The target is a CATRA-Associated Small Protein domain-containing protein from Frankia.

Target sequence: MHFGGGMIDEQIREEALDVLHSALDWETTPGIWSRVSRTLQSLQLAVDAEDSGAVKELTRVLEDLRLDSGRGNDAGKDSGTKATGVVRERLTDTIHKLGK

Starting nanobody, numbered sequentially along the chain: QVQLQESGGGLVQAGGSLRLSCAASGRTSDILRIGWFRQAPGKEREFVATISWYTGSTYYTDSVKGRFTISRDNAKNTVYLQMNSLKPDDTAVYYCAARLVTRRAIDSPEGYNYWGQGTQVTVSS

A model of the two together, with the target as the first chain:
Amino acid sequence: MHFGGGMIDEQIREEALDVLHSALDWETTPGIWSRVSRTLQSLQLAVDAEDSGAVKELTRVLEDLRLDSGRGNDAGKDSGTKATGVVRERLTDTIHKLGK
Amino acid sequence: QVQLQESGGGLVQAGGSLRLSCAASGRTSDILRIGWFRQAPGKEREFVATISWYTGSTYYTDSVKGRFTISRDNAKNTVYLQMNSLKPDDTAVYYCAARLVTRRAIDSPEGYNYWGQGTQVTVSS
């Protein structure tokens, strides 16, 4: 896939922001948060590169992680926590970076 | 699982106003957007307006811009549609809908996962 050299598409930006803001309220496991953290690192790089295709795909990855935490291995357990520490900071940094 | 309850529909004369409410319950933290759609008899359900659950960003269909305002009361998990300068063409059943994923368009019924039962709006000439 060719990476574009322009601004991020407005609808793609809005969709990513919707998911990122929701992620501040997710309650999930350390394993899922670790995967979220790695995905956010890639997302920050995609935003820096102004790569709308990558932002769209990485937003999809985040959504799949949310769905897995709600339906998957821990269905029926109330053992998750909200993001803290580095993961929470990475979330808020990514939101700030996209919102500019 | 999300449940949506509309209210505020009714009969109003052309030029009048109505305010619709959409109260969300259940797993509301999963909601990304609330949209309003409407369906007139014999027509397909059409997009009216949508608001981001978290950011408040809004989009409207062209025929309602300047007349309708969508808003959210964070404390009540409720989304409103203020409808001003109503026209007979606005007569329809109005549905609120909750969007939980971004894989379909925000102005398409397929982009929304949960739906309310609808509320009738009738605008007389």
């Amino acid at each position: 896939m060719h990476f574009g050299g322009g601004m991020i598409d407005e609808q793609i930006r809005e969709e990513a922001l919707d998911v990122l803001h929701s992620a501040l309220d997710w309650e999930t496991t350390p394993g899922i948060w670790s995967r979220v953290s790695r995905t956010l690192q890639s997302l920050q790089l995609a935003v820096d590169a102004e790569d709308s295709g990558a932002v769209k795909e990485l937003t999809r990855v985040l959504e799949d992680l949310r769905l897995d935490s709600g339906r998957g291995n821990d269905a029926g357990k109330d053992s998750g926590t909200k993001a803290t520490g580095v993961v929470r900071e990475r979330l808020t940094d990514t939101i700030h970076k996209l919102g500019k | 699982q999300v449940q949506l309850q509309e209210s505020g529909g009714g009969l109003v004369q052309a030029g009048g106003s109505l305010r619709l409410s959409c109260a969300a319950s259940g797993r509301t933290s999963d909601i990304l957007r609330i949209g309003w759609f409407r369906q007139a008899p014999g027509k397909e359900r059409e997009f009216v307006a949508t608001i981001s659950w978290y950011t408040g960003s809004t989009y409207y269909t062209d025929s309602v811009k300047g007349r309708f305002t969508i808003s959210r009361d964070n404390a009540k998990n409720t989304v409103y549609l203020q409808m001003n300068s109503l026209k007979p063409d606005d007569t329809a059943v109005y549905y609120c809908a909750a969007r939980l994923v971004t894989r379909r368009a925000i102005d398409s019924p397929e982009g929304y996962n949960y739906w309310g039962q609808g509320t009738q709006v009738t605008v007389s000439s």

All structures and effects on binding described here are computed, not measured.

Val101, in the binder's CDR3 loop, only grazes target Glu63. What does p.Val101Thr do?

Result: It is predicted to improve binding. Threonine is about the size of valine but offers a hydroxyl, and its new hydrogen bond to Glu63 likely explains the gain. This design becomes the parent, the best so far, on which further substitutions are made.

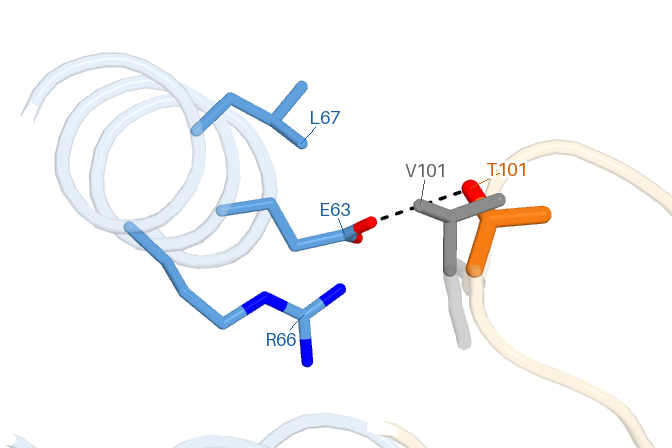
p.Val101Thr near target Glu63, Arg66 and Leu67, with the old side chain gray, the new one orange and target residues blue. Each close-up shows one of several predicted models, with close polar atoms joined by dashes; the text counts only contacts that most of the models share.

Binder Ser52, in CDR2, hydrogen-bonds to target Asp18, while binder Arg103 lies against target Arg60 and forms a salt bridge with Asp64. How do p.Ser52Lys and p.Arg103Lys fare together?

Result: The design is predicted to bind far more weakly. Lys52 pairs with target Glu14 and Asp18, and Lys103 keeps the Asp64 bridge, but the binder shifts and loses other contacts. The long Lys52 may not fit, though neither substitution is isolated. Like every design that fails to beat its parent, this one is set aside.

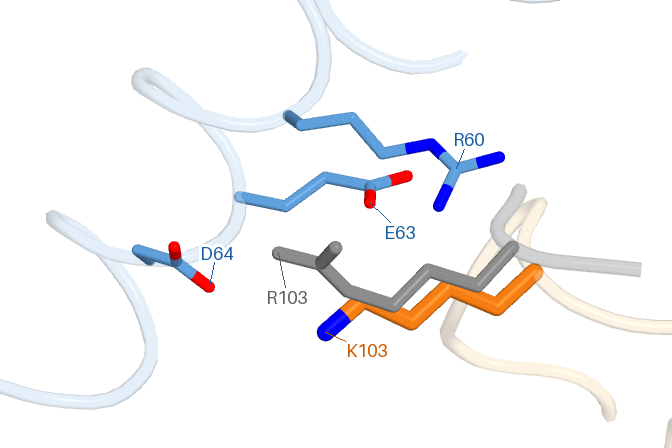
p.Arg103Lys near target Arg60, Glu63 and Asp64.

In CDR1, binder Asp30 makes only slight contact with target Arg66. What follows from p.Asp30Tyr?

Result: The substitution is predicted to be neutral. Tyr30 rests against target Trp26 and Arg66, with a backbone hydrogen bond to the latter. Losses elsewhere, including binder Thr55's contact with target His21, may offset this.

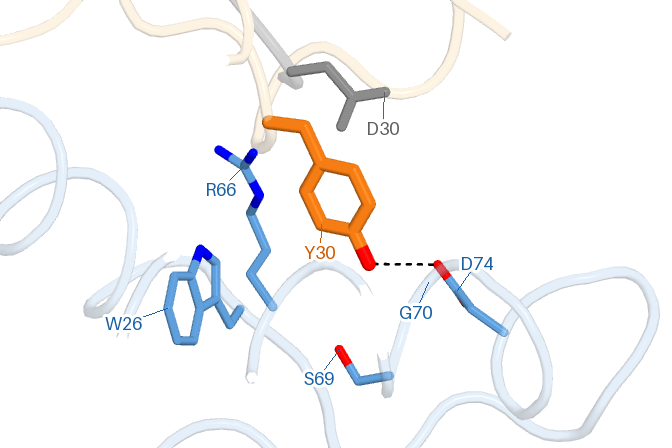
p.Asp30Tyr near target Trp26, Arg66, Ser69 and Gly70.

Binder Leu100 brushes target Glu63 and Arg66. What is the effect of p.Leu100Arg?

Result: It is predicted to diminish binding. Arg100 gains a backbone hydrogen bond to Arg66, but the two positive side chains lie close and probably repel.

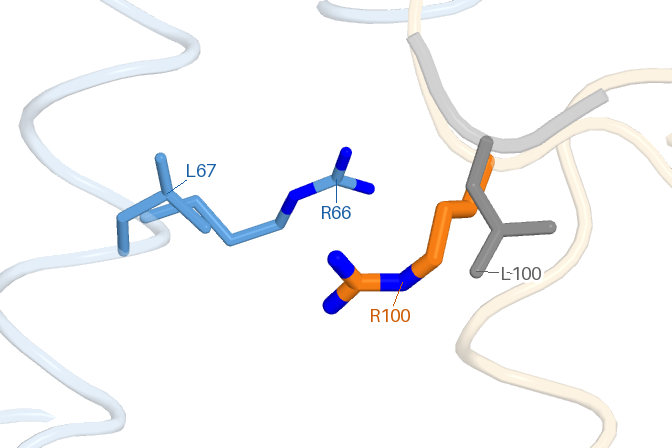
p.Leu100Arg near target Arg66 and Leu67.

Binder Ser57 hydrogen-bonds to target Glu14, as binder Thr101 does to target Glu63. What happens with p.Ser57Pro and p.Thr101Val?

Result: Predicted binding is about the same. Pro57 sits against Glu14, Val101 gives up the bond to Glu63, and new hydrogen bonds form elsewhere. Gains and losses may cancel.

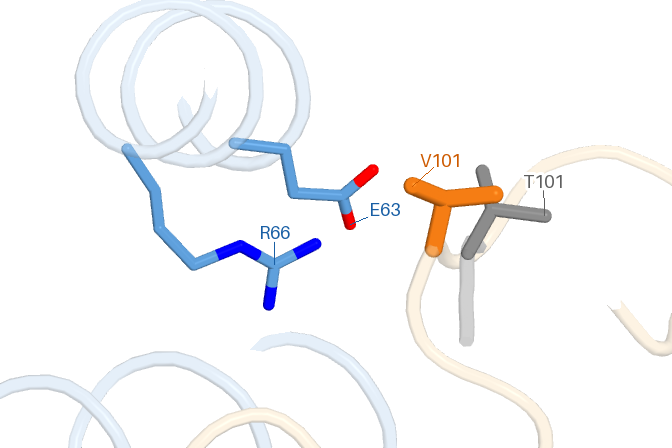
p.Thr101Val near target Glu63 and Arg66.

Binder Arg99 forms a salt bridge with target Glu15. How does p.Arg99Ser compare?

Result: This substitution is predicted to be deleterious. Ser99 makes no lasting contact with the target, probably because it has neither the reach nor the charge to engage Glu15.

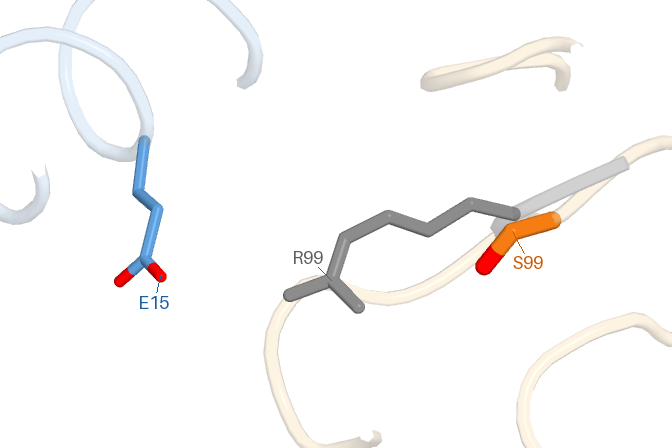
p.Arg99Ser near target Glu15.

The ring of binder Tyr54 lies against target His21 and Ser22. What does p.Tyr54Ser change?

Result: The design is predicted to bind more weakly. Ser54 still meets His21 but no longer Ser22, suggesting that a broad side chain covers this stretch of helix better.

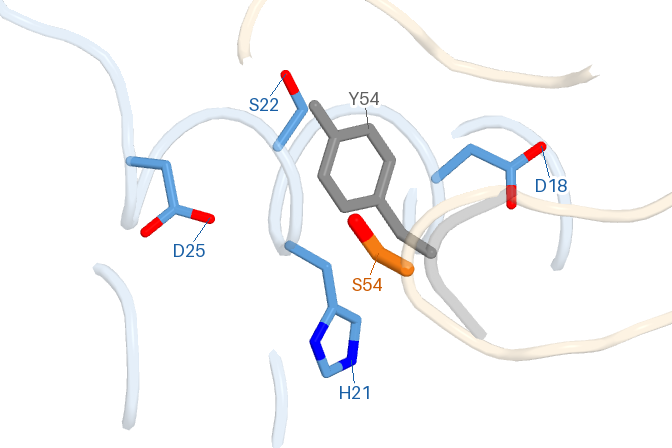
p.Tyr54Ser near target Asp18, His21, Ser22 and Asp25.

The parent still has Ser57, hydrogen-bonded to target Glu14. What about p.Ser57Pro alone?

Result: It is predicted to boost binding, and this design becomes the parent. Pro57 nestles against Glu14, binder Ser29 engages target Ser22 and Asp25, and binder Tyr54 hydrogen-bonds to Asp25, although binder Arg33 loses its bridge to target Asp18. Proline may stiffen CDR2 in a useful shape. The earlier pairing with Val101 brought no gain, which again points to the value of Thr101.

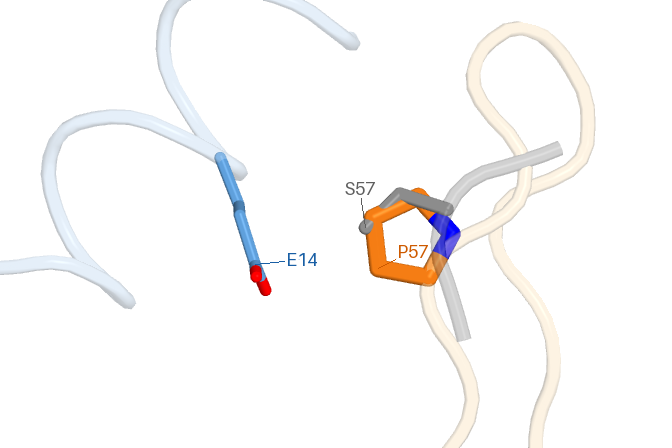
p.Ser57Pro near target Glu14.

Binder Leu32 leans on target Asp18 and Val19, and binder Arg33 forms a salt bridge with target Glu14. What comes of p.Leu32Val with p.Arg33Tyr?

Result: The pair is predicted to impair binding severely. No reliable bound arrangement emerges, so new contacts cannot be read. Shortening the leucine, removing the positive charge, or both could be responsible.

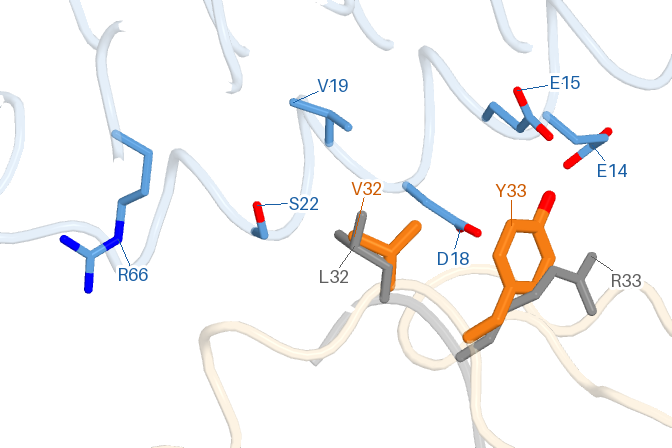
p.Leu32Val and p.Arg33Tyr near target Glu14, Glu15, Asp18 and Val19.

Binder Asp30 now touches target Arg66 and bonds to it through the backbone, while binder Ile106 skims target Gln11 and Glu15. How does p.Asp30Tyr fare alongside p.Ile106Leu?

Result: The design is predicted to bind more tightly and becomes the parent. Tyr30 keeps the Arg66 contacts and adds target Trp26, while Leu106 only brushes Gln11. Aromatic packing is a plausible reason, but Tyr30 alone was neutral in an earlier parent, so neither substitution can take sole credit.

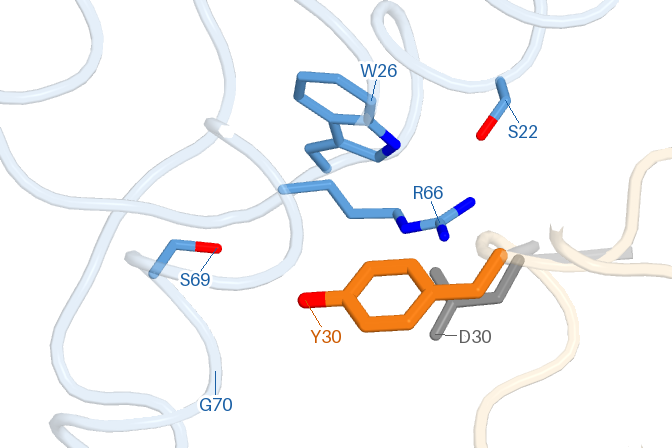
p.Asp30Tyr near target Ser22, Trp26 and Arg66.

Binder Ser52 hydrogen-bonds to target Asp18, and binder Pro57 rests on target Glu14. What do p.Ser52Asn and p.Pro57Tyr do?

Result: Together they are predicted to diminish binding sharply. Asn52 keeps the Asp18 bond, but Tyr57 finds no stable contact, and hydrogen bonds to target Ser22, Asp25 and Arg66 disappear. Extra bulk or the loss of proline may unsettle CDR2.

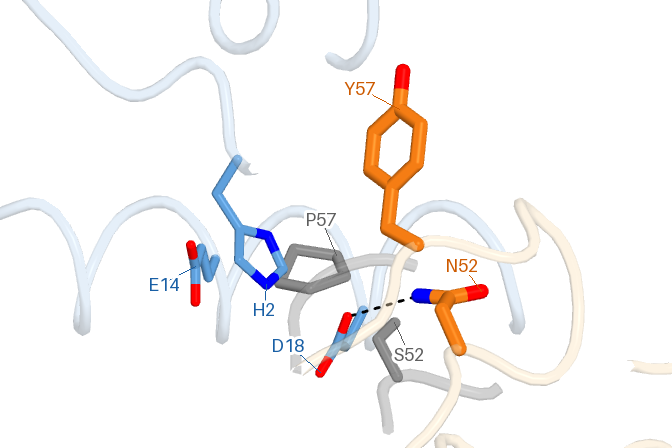
p.Ser52Asn and p.Pro57Tyr near target Glu14 and Asp18.

Binder Tyr30 lies against target Trp26 and Arg66. Binder Thr102 touches target Glu15 and hydrogen-bonds to Glu63 through both backbone and side chain. What is the outcome of p.Tyr30Ser with p.Thr102Ala?

Result: The combination is predicted to be strongly deleterious. Ser30 scarcely reaches Arg66 and leaves Trp26, while Ala102 loses the side-chain bond to Glu63. Either loss could contribute.

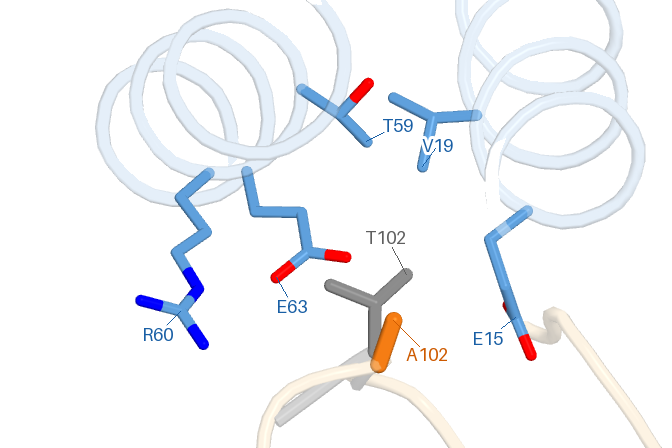
p.Thr102Ala near target Glu15, Val19 and Glu63.

Binder Leu106 has only glancing contact with target Gln11. What difference does p.Leu106Tyr make?

Result: Little change in binding is predicted. Tyr106 meets Gln11 just as lightly, suggesting a position at the rim of the interface.

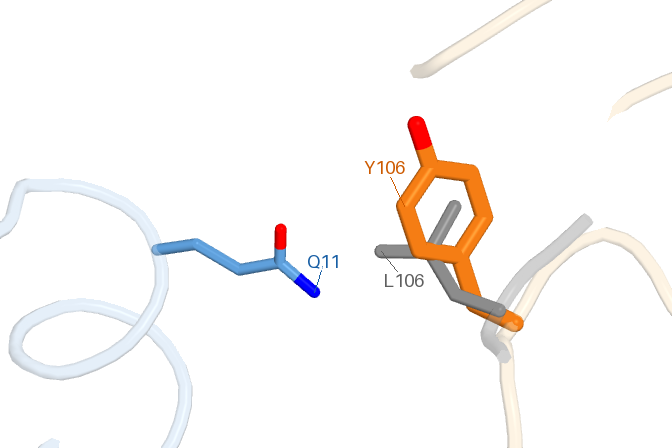
p.Leu106Tyr near target Gln11.

Binder Thr55 fits against target Leu17 and His21 and hydrogen-bonds to Asp18. How is p.Thr55Glu received?

Result: It is predicted to impair binding. Glu55 retains only the His21 contact. It is longer than threonine, and its negative charge is probably a poor partner for Asp18.

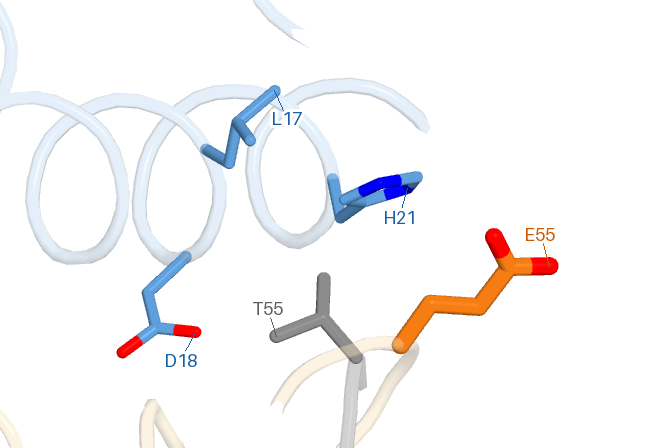
p.Thr55Glu near target Leu17, Asp18 and His21.

Binder Tyr54 covers target His21 and Ser22 and bonds to Asp25, while binder Thr102 engages target Glu15 and Glu63. What follows from p.Tyr54Thr with p.Thr102Asn?

Result: The design is predicted to bind much more weakly. Thr54 bonds to target Asp18 in place of Asp25. Asn102 preserves threonine's contacts, but neighboring binder Arg103 loses a salt bridge to Glu63. Losing the ring may matter, as it seemed to with Ser54, though Asn102 could share the blame.

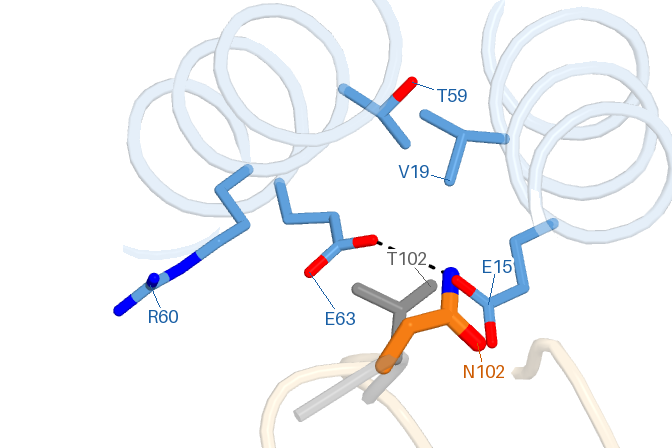
p.Thr102Asn near target Glu15, Val19 and Glu63.

Binder Ser29 touches target Asp25 and makes a backbone hydrogen bond to target Ser22. What does p.Ser29Asn bring?

Result: It is predicted to be neutral. Asn29 keeps both contacts and adds a hydrogen bond to the Asp25 backbone, which may be worth little where water competes.

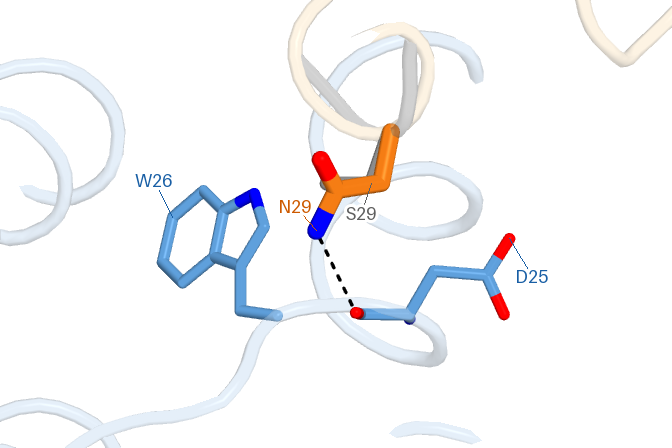
p.Ser29Asn near target Asp25 and Trp26.

With Ser29 still meeting target Ser22 and Asp25 in the parent, how does p.Ser29Glu compare?

Result: Again, predicted binding hardly moves. Glu29 keeps both contacts, though binder Tyr30 loses its backbone bond to target Arg66. Position 29 may be tolerant because its bond to Ser22 needs no particular side chain.

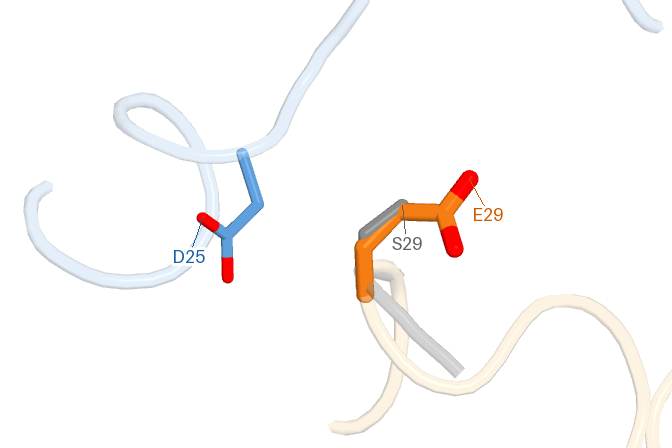
p.Ser29Glu near target Asp25.

Binder Thr55 still contacts target Leu17, Asp18 and His21. What happens with p.Thr55His?

Result: The substitution is predicted to diminish binding greatly. His55 keeps all three partners, so its own contacts do not explain the drop. Binder Ser29 loses its contacts, however, and binder Tyr59 loses a hydrogen bond to target Glu14, hinting that the larger side chain nudges the binder out of place.

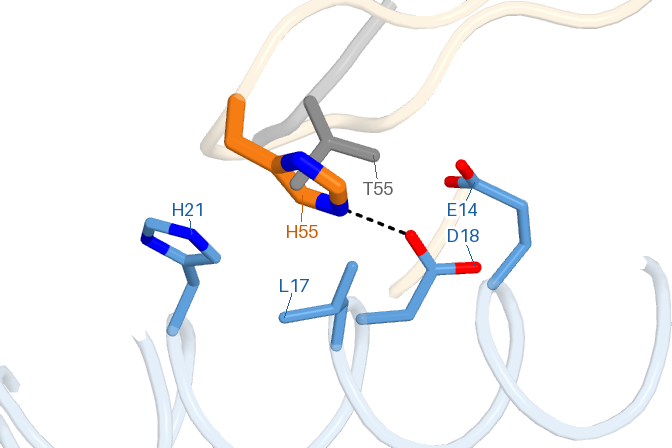
p.Thr55His near target Glu14, Leu17, Asp18 and His21.

Binder Arg103 forms salt bridges with target Glu63 and Asp64 while lying against the like-charged Arg60. What is the effect of p.Arg103Tyr?

Result: It is predicted to leave binding about the same. Tyr103 keeps only the Arg60 contact. Relief from repulsion may balance the lost salt bridges.

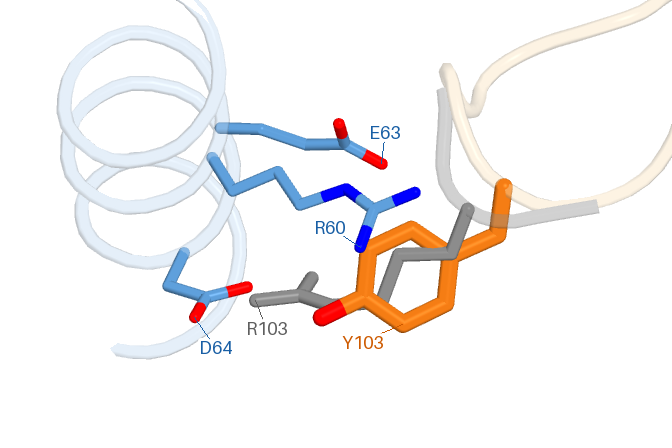
p.Arg103Tyr near target Arg60, Glu63 and Asp64.

The best design overall carries p.Asp30Tyr, p.Ser57Pro, p.Val101Thr and p.Ile106Leu. It has a confidently modelled interface and is predicted to bind far more tightly than the starting nanobody.

Final sequence: QVQLQESGGGLVQAGGSLRLSCAASGRTSYILRIGWFRQAPGKEREFVATISWYTGPTYYTDSVKGRFTISRDNAKNTVYLQMNSLKPDDTAVYYCAARLTTRRALDSPEGYNYWGQGTQVTVSS

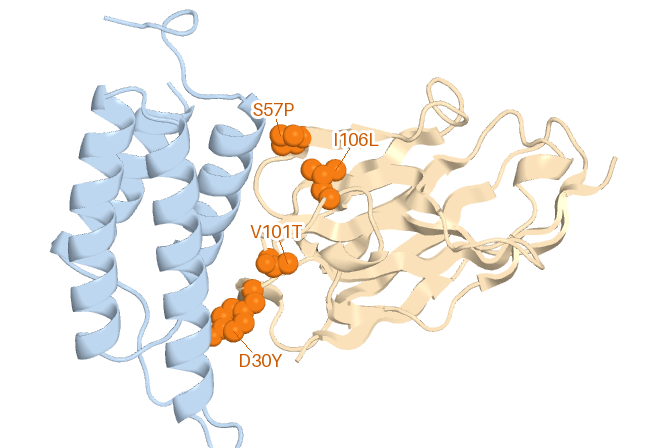
The final complex, with the target pale blue, the binder pale orange and side chains that differ from the start as orange spheres.

The predictions favor a binder that meets this largely acidic, helical surface with well-fitted hydrogen-bonding groups. Along the target helix from Glu14 to Asp25, they favor an aromatic ring at binder position 54, a compact threonine at 55 and proline at 57. Arginine is preferred to serine at 99, where it can reach target Glu15. On the other helix, target Glu63 is well served by the hydroxyls of binder Thr101 and Thr102.

Binder Tyr30, against target Trp26 and Arg66, also looks worth keeping, as do binder Leu32, Arg33 and Ser52. The support for these and for Thr102 comes from paired substitutions, so their individual worth is uncertain. Binder positions 29, 103 and 106 tolerate some variety.

The predictions disfavor a positive charge at binder position 100 beside target Arg66, a small residue at 54, and larger side chains at 55 and possibly 52. An added contact seems to help most when the rest of the interface stays seated.